The surface we are looking at is a stretch of strand near the N-terminus of a Planctomycetota GDP-mannose pyrophosphatase, together with the turn that follows it and a nearby pair of histidines. An antibody Fv covers this patch, its light chain on the strand and its heavy chain mainly on the turn and histidines.

The target sequence: MNHEQEHSILWSGDYFRVIKRGTWEIAQRHHCSGVVGIIPITNDNEVILVEQYREPLRKNVIEFSAGLVGDESGSEHESLKKAAQRELLEETGYKAVDWTYLGNGPTSAGLTNETIHYFLATKLKQINHGGGIDNESITVHHIPFHELNSWLASQESNGKILDIKIYAGLYWLNCHFK

The starting antibody: VH: QVQLVQSGAEVKKPGSSVKVSCKASGYTFTIPLIHWVRQAPGQGLEWIGYIYRPRDATEYNQKFKDKATITADESTNTAYMELSSLRSEDTAVYYCARLPSGSNYWGQGTLVTVSS VL: DIQMTQSPSTLSASVGDRVTITCSASSSLYNIHWYQQKPGKAPKLLIYTTSNLASGVPARFSGSGSGTEFTLTISSLQPDDFATYYCHQFNREPWTFGQGTKVEVK

Residues are numbered sequentially along each chain, not by an antibody convention. Every structure here, and every verdict on binding, is computed rather than measured.

## Variant 1

We begin with heavy-chain P100L and light-chain Y30F+N91L. Pro100 rests on target Gly13, Tyr30 lies against target Ser8, Leu10 and Lys20, and Asn91 hydrogen-bonds to the backbone of target Ile9.

When these mutations are applied, contact with the target should weaken sharply. No reliable bound arrangement emerges, so we cannot assign a cause. The starting antibody remains the current lead.

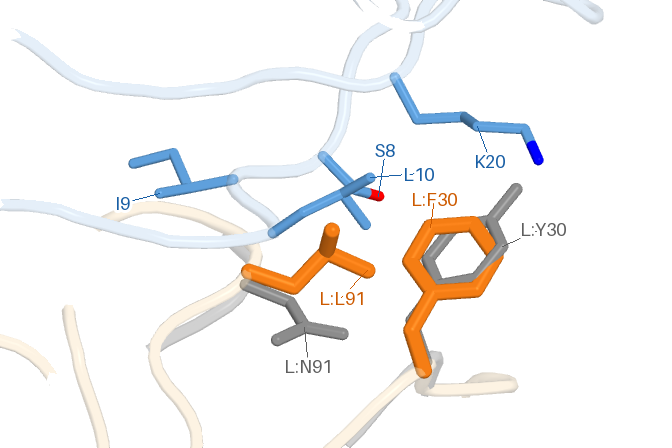
Light-chain Y30F+N91L is overlaid on the earlier pose near target Ser8, Ile9, Leu10 and Lys20, with old side chains gray, new ones orange and target residues blue. Dashes in these pictures mark polar contacts in a single prediction; a bond that most other predictions lack is treated as absent in the text.

## Variant 2

Next comes heavy-chain L33M+R55F. Leu33 touches target His30, while Arg55 meets target His31 and Gly70 and hydrogen-bonds to the Val69 backbone.

If this pair is introduced, binding is predicted to improve. Met33 keeps the His30 contact, and Phe55 spreads across target His31, Cys32, Leu68, Val69 and Gly70. Covering that largely nonpolar patch may repay the lost hydrogen bond, though either mutation could contribute. Both carry forward.

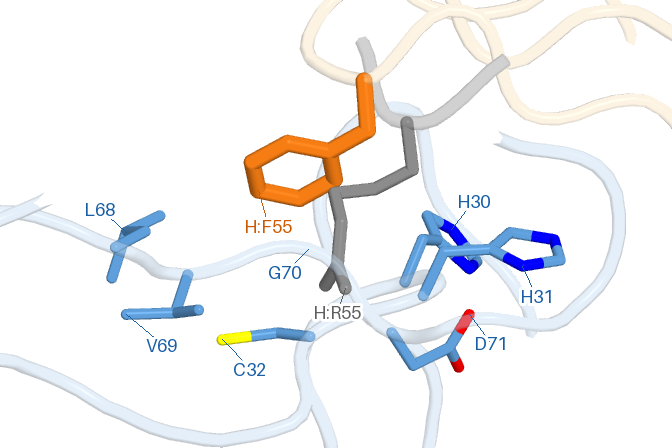
Heavy-chain R55F appears with target His31, Cys32, Leu68, Val69 and Gly70.

## Variant 3

Now take heavy-chain R98N with light-chain F90Y. Arg98 forms a salt bridge with target Asp14, and Phe90 sits against target Ile9.

In silico, affinity declines relative to the current lead, which we keep. Asn98 only grazes Asp14, Tyr90 only brushes the strand, and heavy-chain Ser101 loses some of its hold there. The missing charge pair is a plausible contributor.

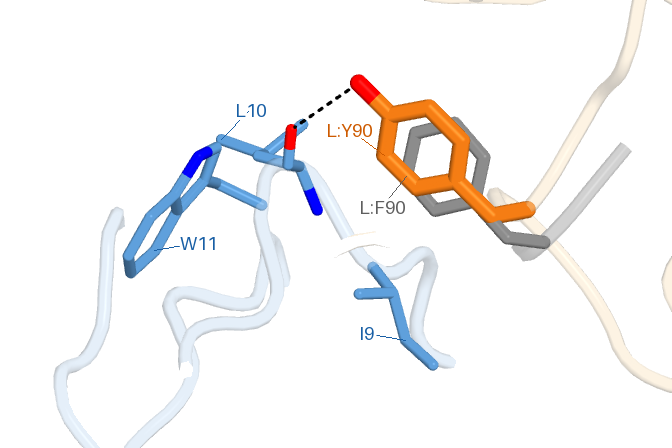
Light-chain F90Y is shown beside target Ile9, Leu10 and Trp11.

## Variant 4

Here heavy-chain R98K changes the same partner of target Asp14, and light-chain T49S shortens a threonine that skims target Leu10.

When both are applied, binding should persist about unchanged. Lys98 preserves the salt bridge, Ser49 makes no lasting contact, and neighbors trade some contacts for others. Another positive side chain apparently can serve here, but neither mutation is kept.

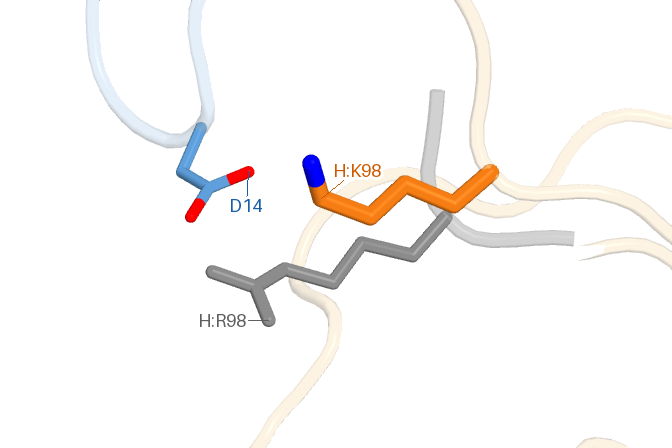
Heavy-chain R98K is shown with target Asp14.

## Variant 5

Heavy-chain F55Y+R98K repeats the lysine opposite target Asp14 and adds a hydroxyl to the ring lying over target Cys32 and Leu68.

If these are introduced, binding is expected to weaken greatly, so the current lead stays. The salt bridge survives, but Tyr55 retains only target His31 and Gly70. Since lysine is tolerated in variant 4, suspicion falls on the hydroxyl, which may suit the nonpolar patch poorly.

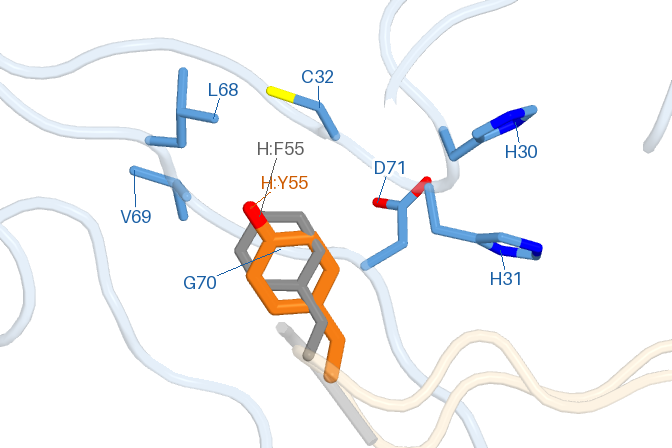
Heavy-chain F55Y appears with target His31, Cys32, Leu68, Val69 and Gly70.

## Variant 6

Consider heavy-chain P32E+Y52K+S101T. Pro32 touches target Asp14 and Tyr15, and Tyr52 meets target His30 and His31. Ser101 rests on target Trp11 and hydrogen-bonds to the Ser12 backbone.

Computed affinity falls far below the current lead's, and the variant is dropped. There is no dependable pose to inspect, although repulsion between the new glutamate and Asp14 is one possible cause.

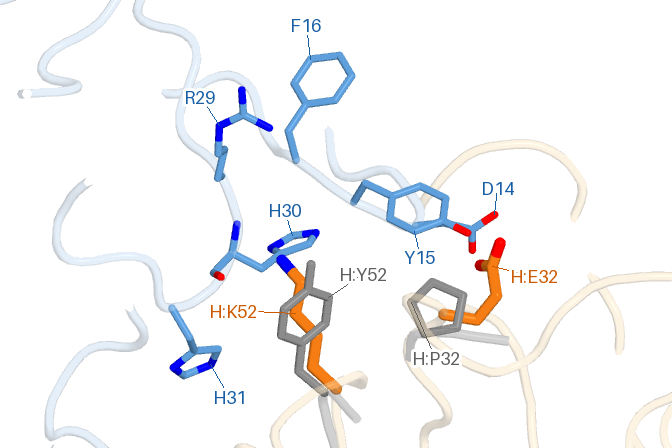
Heavy-chain P32E+Y52K is overlaid on the earlier pose near target Asp14, Tyr15, His30 and His31.

## Variant 7

Heavy-chain Y52H+F55G+D56T alters a single loop. Tyr52 and Phe55 cover the target histidines and adjoining patch, while Asp56 has no regular partner.

With these mutations, contact should weaken severely, and we keep the current lead. The antibody cannot be placed with confidence. Glycine removes a ring and may loosen the loop, but its effect is not isolated.

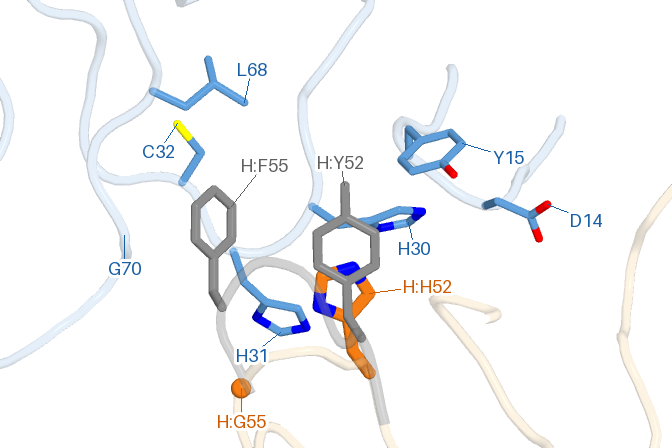
Heavy-chain Y52H+F55G is shown with target His30, His31, Cys32, Leu68 and Gly70.

## Variant 8

Light-chain E93Y comes alone, replacing a glutamate that makes no sustained contact with the target.

If it is introduced, binding is predicted to improve. Tyr93 settles against target Ile9, and burying that hydrophobic side chain probably outweighs a lost contact between heavy-chain Glu59 and target His31. This becomes the current lead.

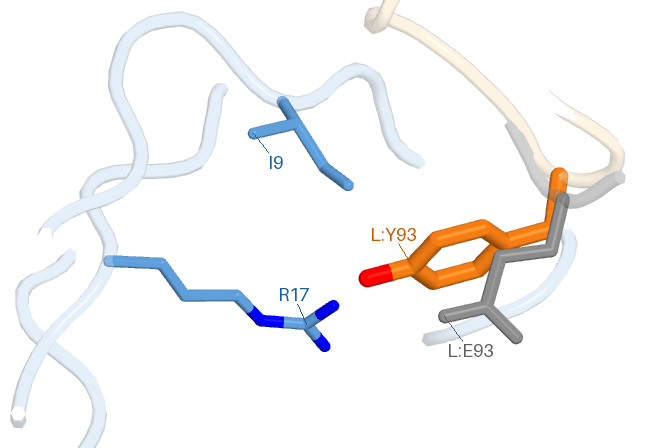
Light-chain E93Y appears with target Ile9 and Arg17.

## Variant 9

We turn to heavy-chain Y50L with light-chain F90L. Tyr50 lies against target His31 and hydrogen-bonds to it, while Phe90 now only skims target Ile9, Leu10 and Trp11.

In silico, affinity drops steeply, and neither mutation is kept. Both leucines scarcely reach the target, and light-chain Asn91 loses a hydrogen bond to Ile9. Shorter reach and the missing hydroxyl could both matter.

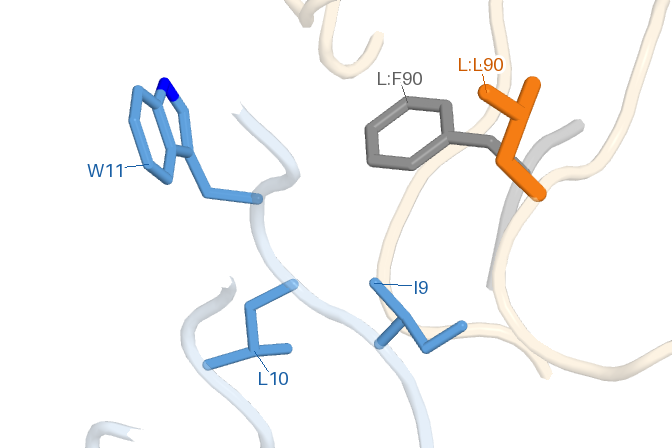
Light-chain F90L is shown beside target Ile9, Leu10 and Trp11.

## Variant 10

Heavy-chain Y52H+L99Q changes the tyrosine on target His30 and His31, plus a leucine that grazes target Ser12.

When these are applied, binding should weaken greatly, leaving the current lead in place. His52 still meets both histidines, and Gln99 gains a hydrogen bond to Ser12 as heavy-chain Ser101 loses one. These contacts do not explain so large a drop.

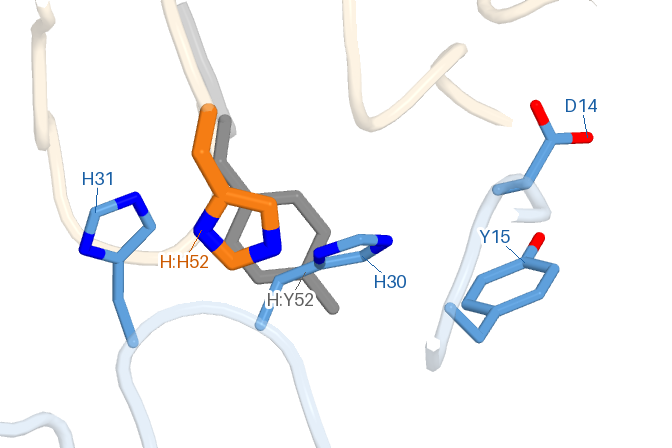
Heavy-chain Y52H appears with target Asp14, Tyr15, His30 and His31.

## Variant 11

Light-chain Y30E puts an acid in place of the ring against target Ser8, Leu10 and Lys20.

If it is introduced, binding is expected to stay about the same. Glu30 keeps Leu10 and forms a salt bridge with Lys20, which may offset the reduced packing. The current lead retains its tyrosine.

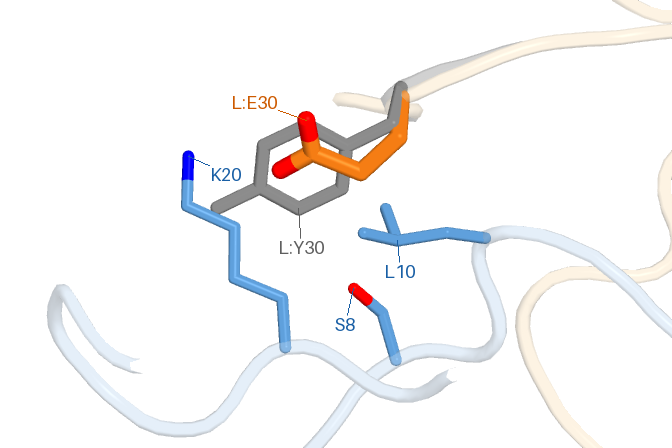
Light-chain Y30E is shown with target Ser8, Leu10 and Lys20.

## Variant 12

Now heavy-chain P100V joins light-chain L29I+W95E. Pro100 rests on target Gly13 and Asp14, Leu29 has no regular target partner, and Trp95 brushes target Ile9.

Modelled affinity improves over the current lead, and all three mutations carry forward. Val100 covers the same turn, while neither Ile29 nor Glu95 steadily touches the target. The contacts leave the gain unexplained.

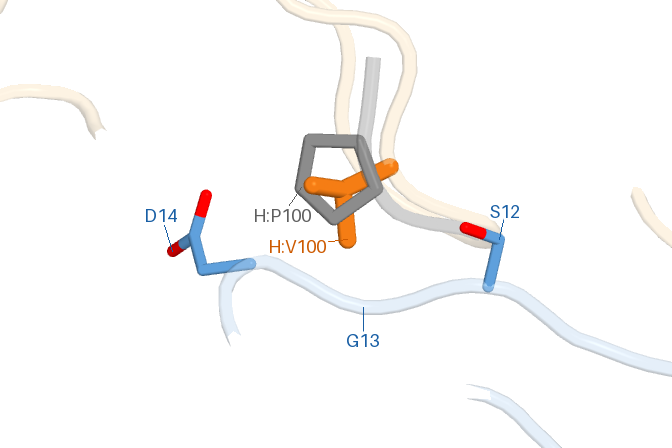
Heavy-chain P100V appears beside target Ser12, Gly13 and Asp14.

## Variant 13

Heavy-chain R98P with light-chain T49F replaces the arginine paired with target Asp14 and the threonine skimming target Leu10.

When both are applied, contact should weaken sharply, so the current lead stands. Phe49 reaches target Trp11, but Pro98 loses Asp14. The broken salt bridge, perhaps with backbone strain from proline, likely outweighs the new packing.

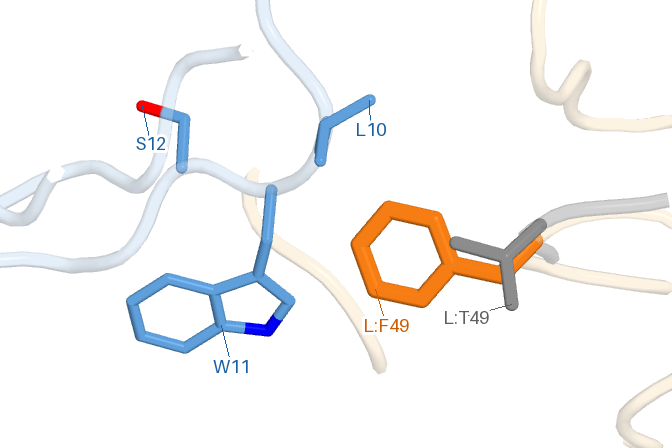
Light-chain T49F is shown with target Leu10, Trp11 and Ser12.

## Variant 14

Heavy-chain R98H changes only the arginine that bridges to target Asp14.

If it is introduced, binding is predicted to become much weaker, and arginine stays. His98 offers Asp14 a hydrogen bond instead, and light-chain Asn91 loses one to target Ile9. Histidine is shorter and mostly uncharged at neutral pH, suggesting that this site needs the reach and charge of arginine or lysine.

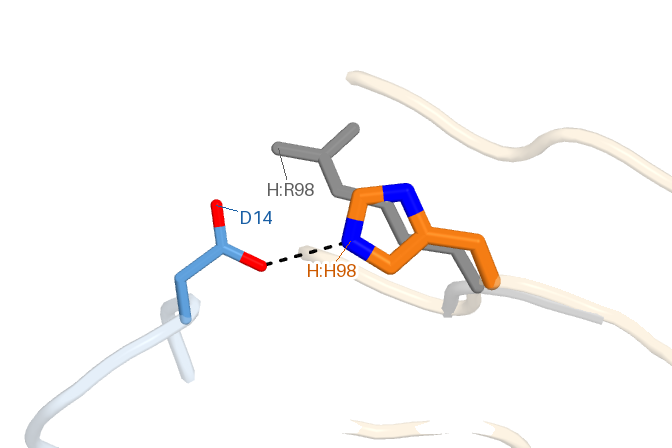
Heavy-chain R98H is shown with target Asp14.

## What this surface asks of a binder

The best design overall carries heavy-chain L33M+R55F+P100V and light-chain L29I+E93Y+W95E. It is predicted to bind far better than the start, with a confidently modelled interface.

Its sequence: VH: QVQLVQSGAEVKKPGSSVKVSCKASGYTFTIPMIHWVRQAPGQGLEWIGYIYRPFDATEYNQKFKDKATITADESTNTAYMELSSLRSEDTAVYYCARLVSGSNYWGQGTLVTVSS VL: DIQMTQSPSTLSASVGDRVTITCSASSSIYNIHWYQQKPGKAPKLLIYTTSNLASGVPARFSGSGSGTEFTLTISSLQPDDFATYYCHQFNRYPETFGQGTKVEVK

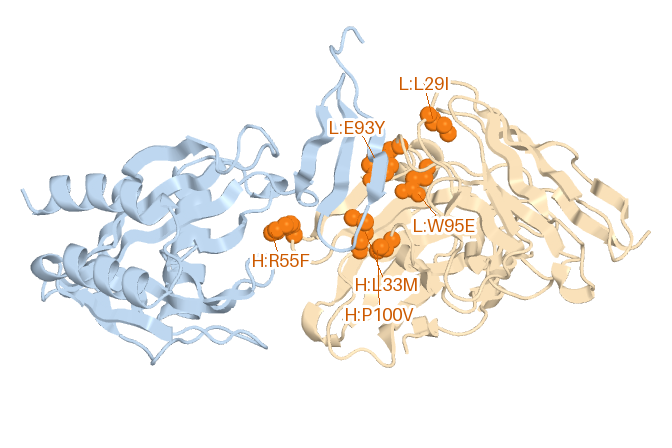
The whole final complex shows the target in pale blue, the binder in pale orange and the changed side chains as orange spheres.

At the turn, the predictions favor a long, positive side chain at heavy-chain 98 opposite target Asp14, with compact heavy-chain Pro32 and Val100 alongside. Around target His30 and His31, they favor keeping heavy-chain Tyr50 and Tyr52, with Met33 nearby and a nonpolar ring at heavy-chain 55 over target Cys32 and Leu68.

Along the strand, they favor tyrosine at light-chain 93 against target Ile9, beside light-chain Phe90, while light-chain Asn91 and heavy-chain Ser101 hydrogen-bond to the target backbone. Light-chain 30 accepts tyrosine or glutamate near target Lys20.

The clearest thing to avoid is losing the charge at heavy-chain 98. On evidence from combined mutations only, the predictions also disfavor a hydroxyl on the ring at heavy-chain 55 and smaller replacements for the aromatics around the target histidines.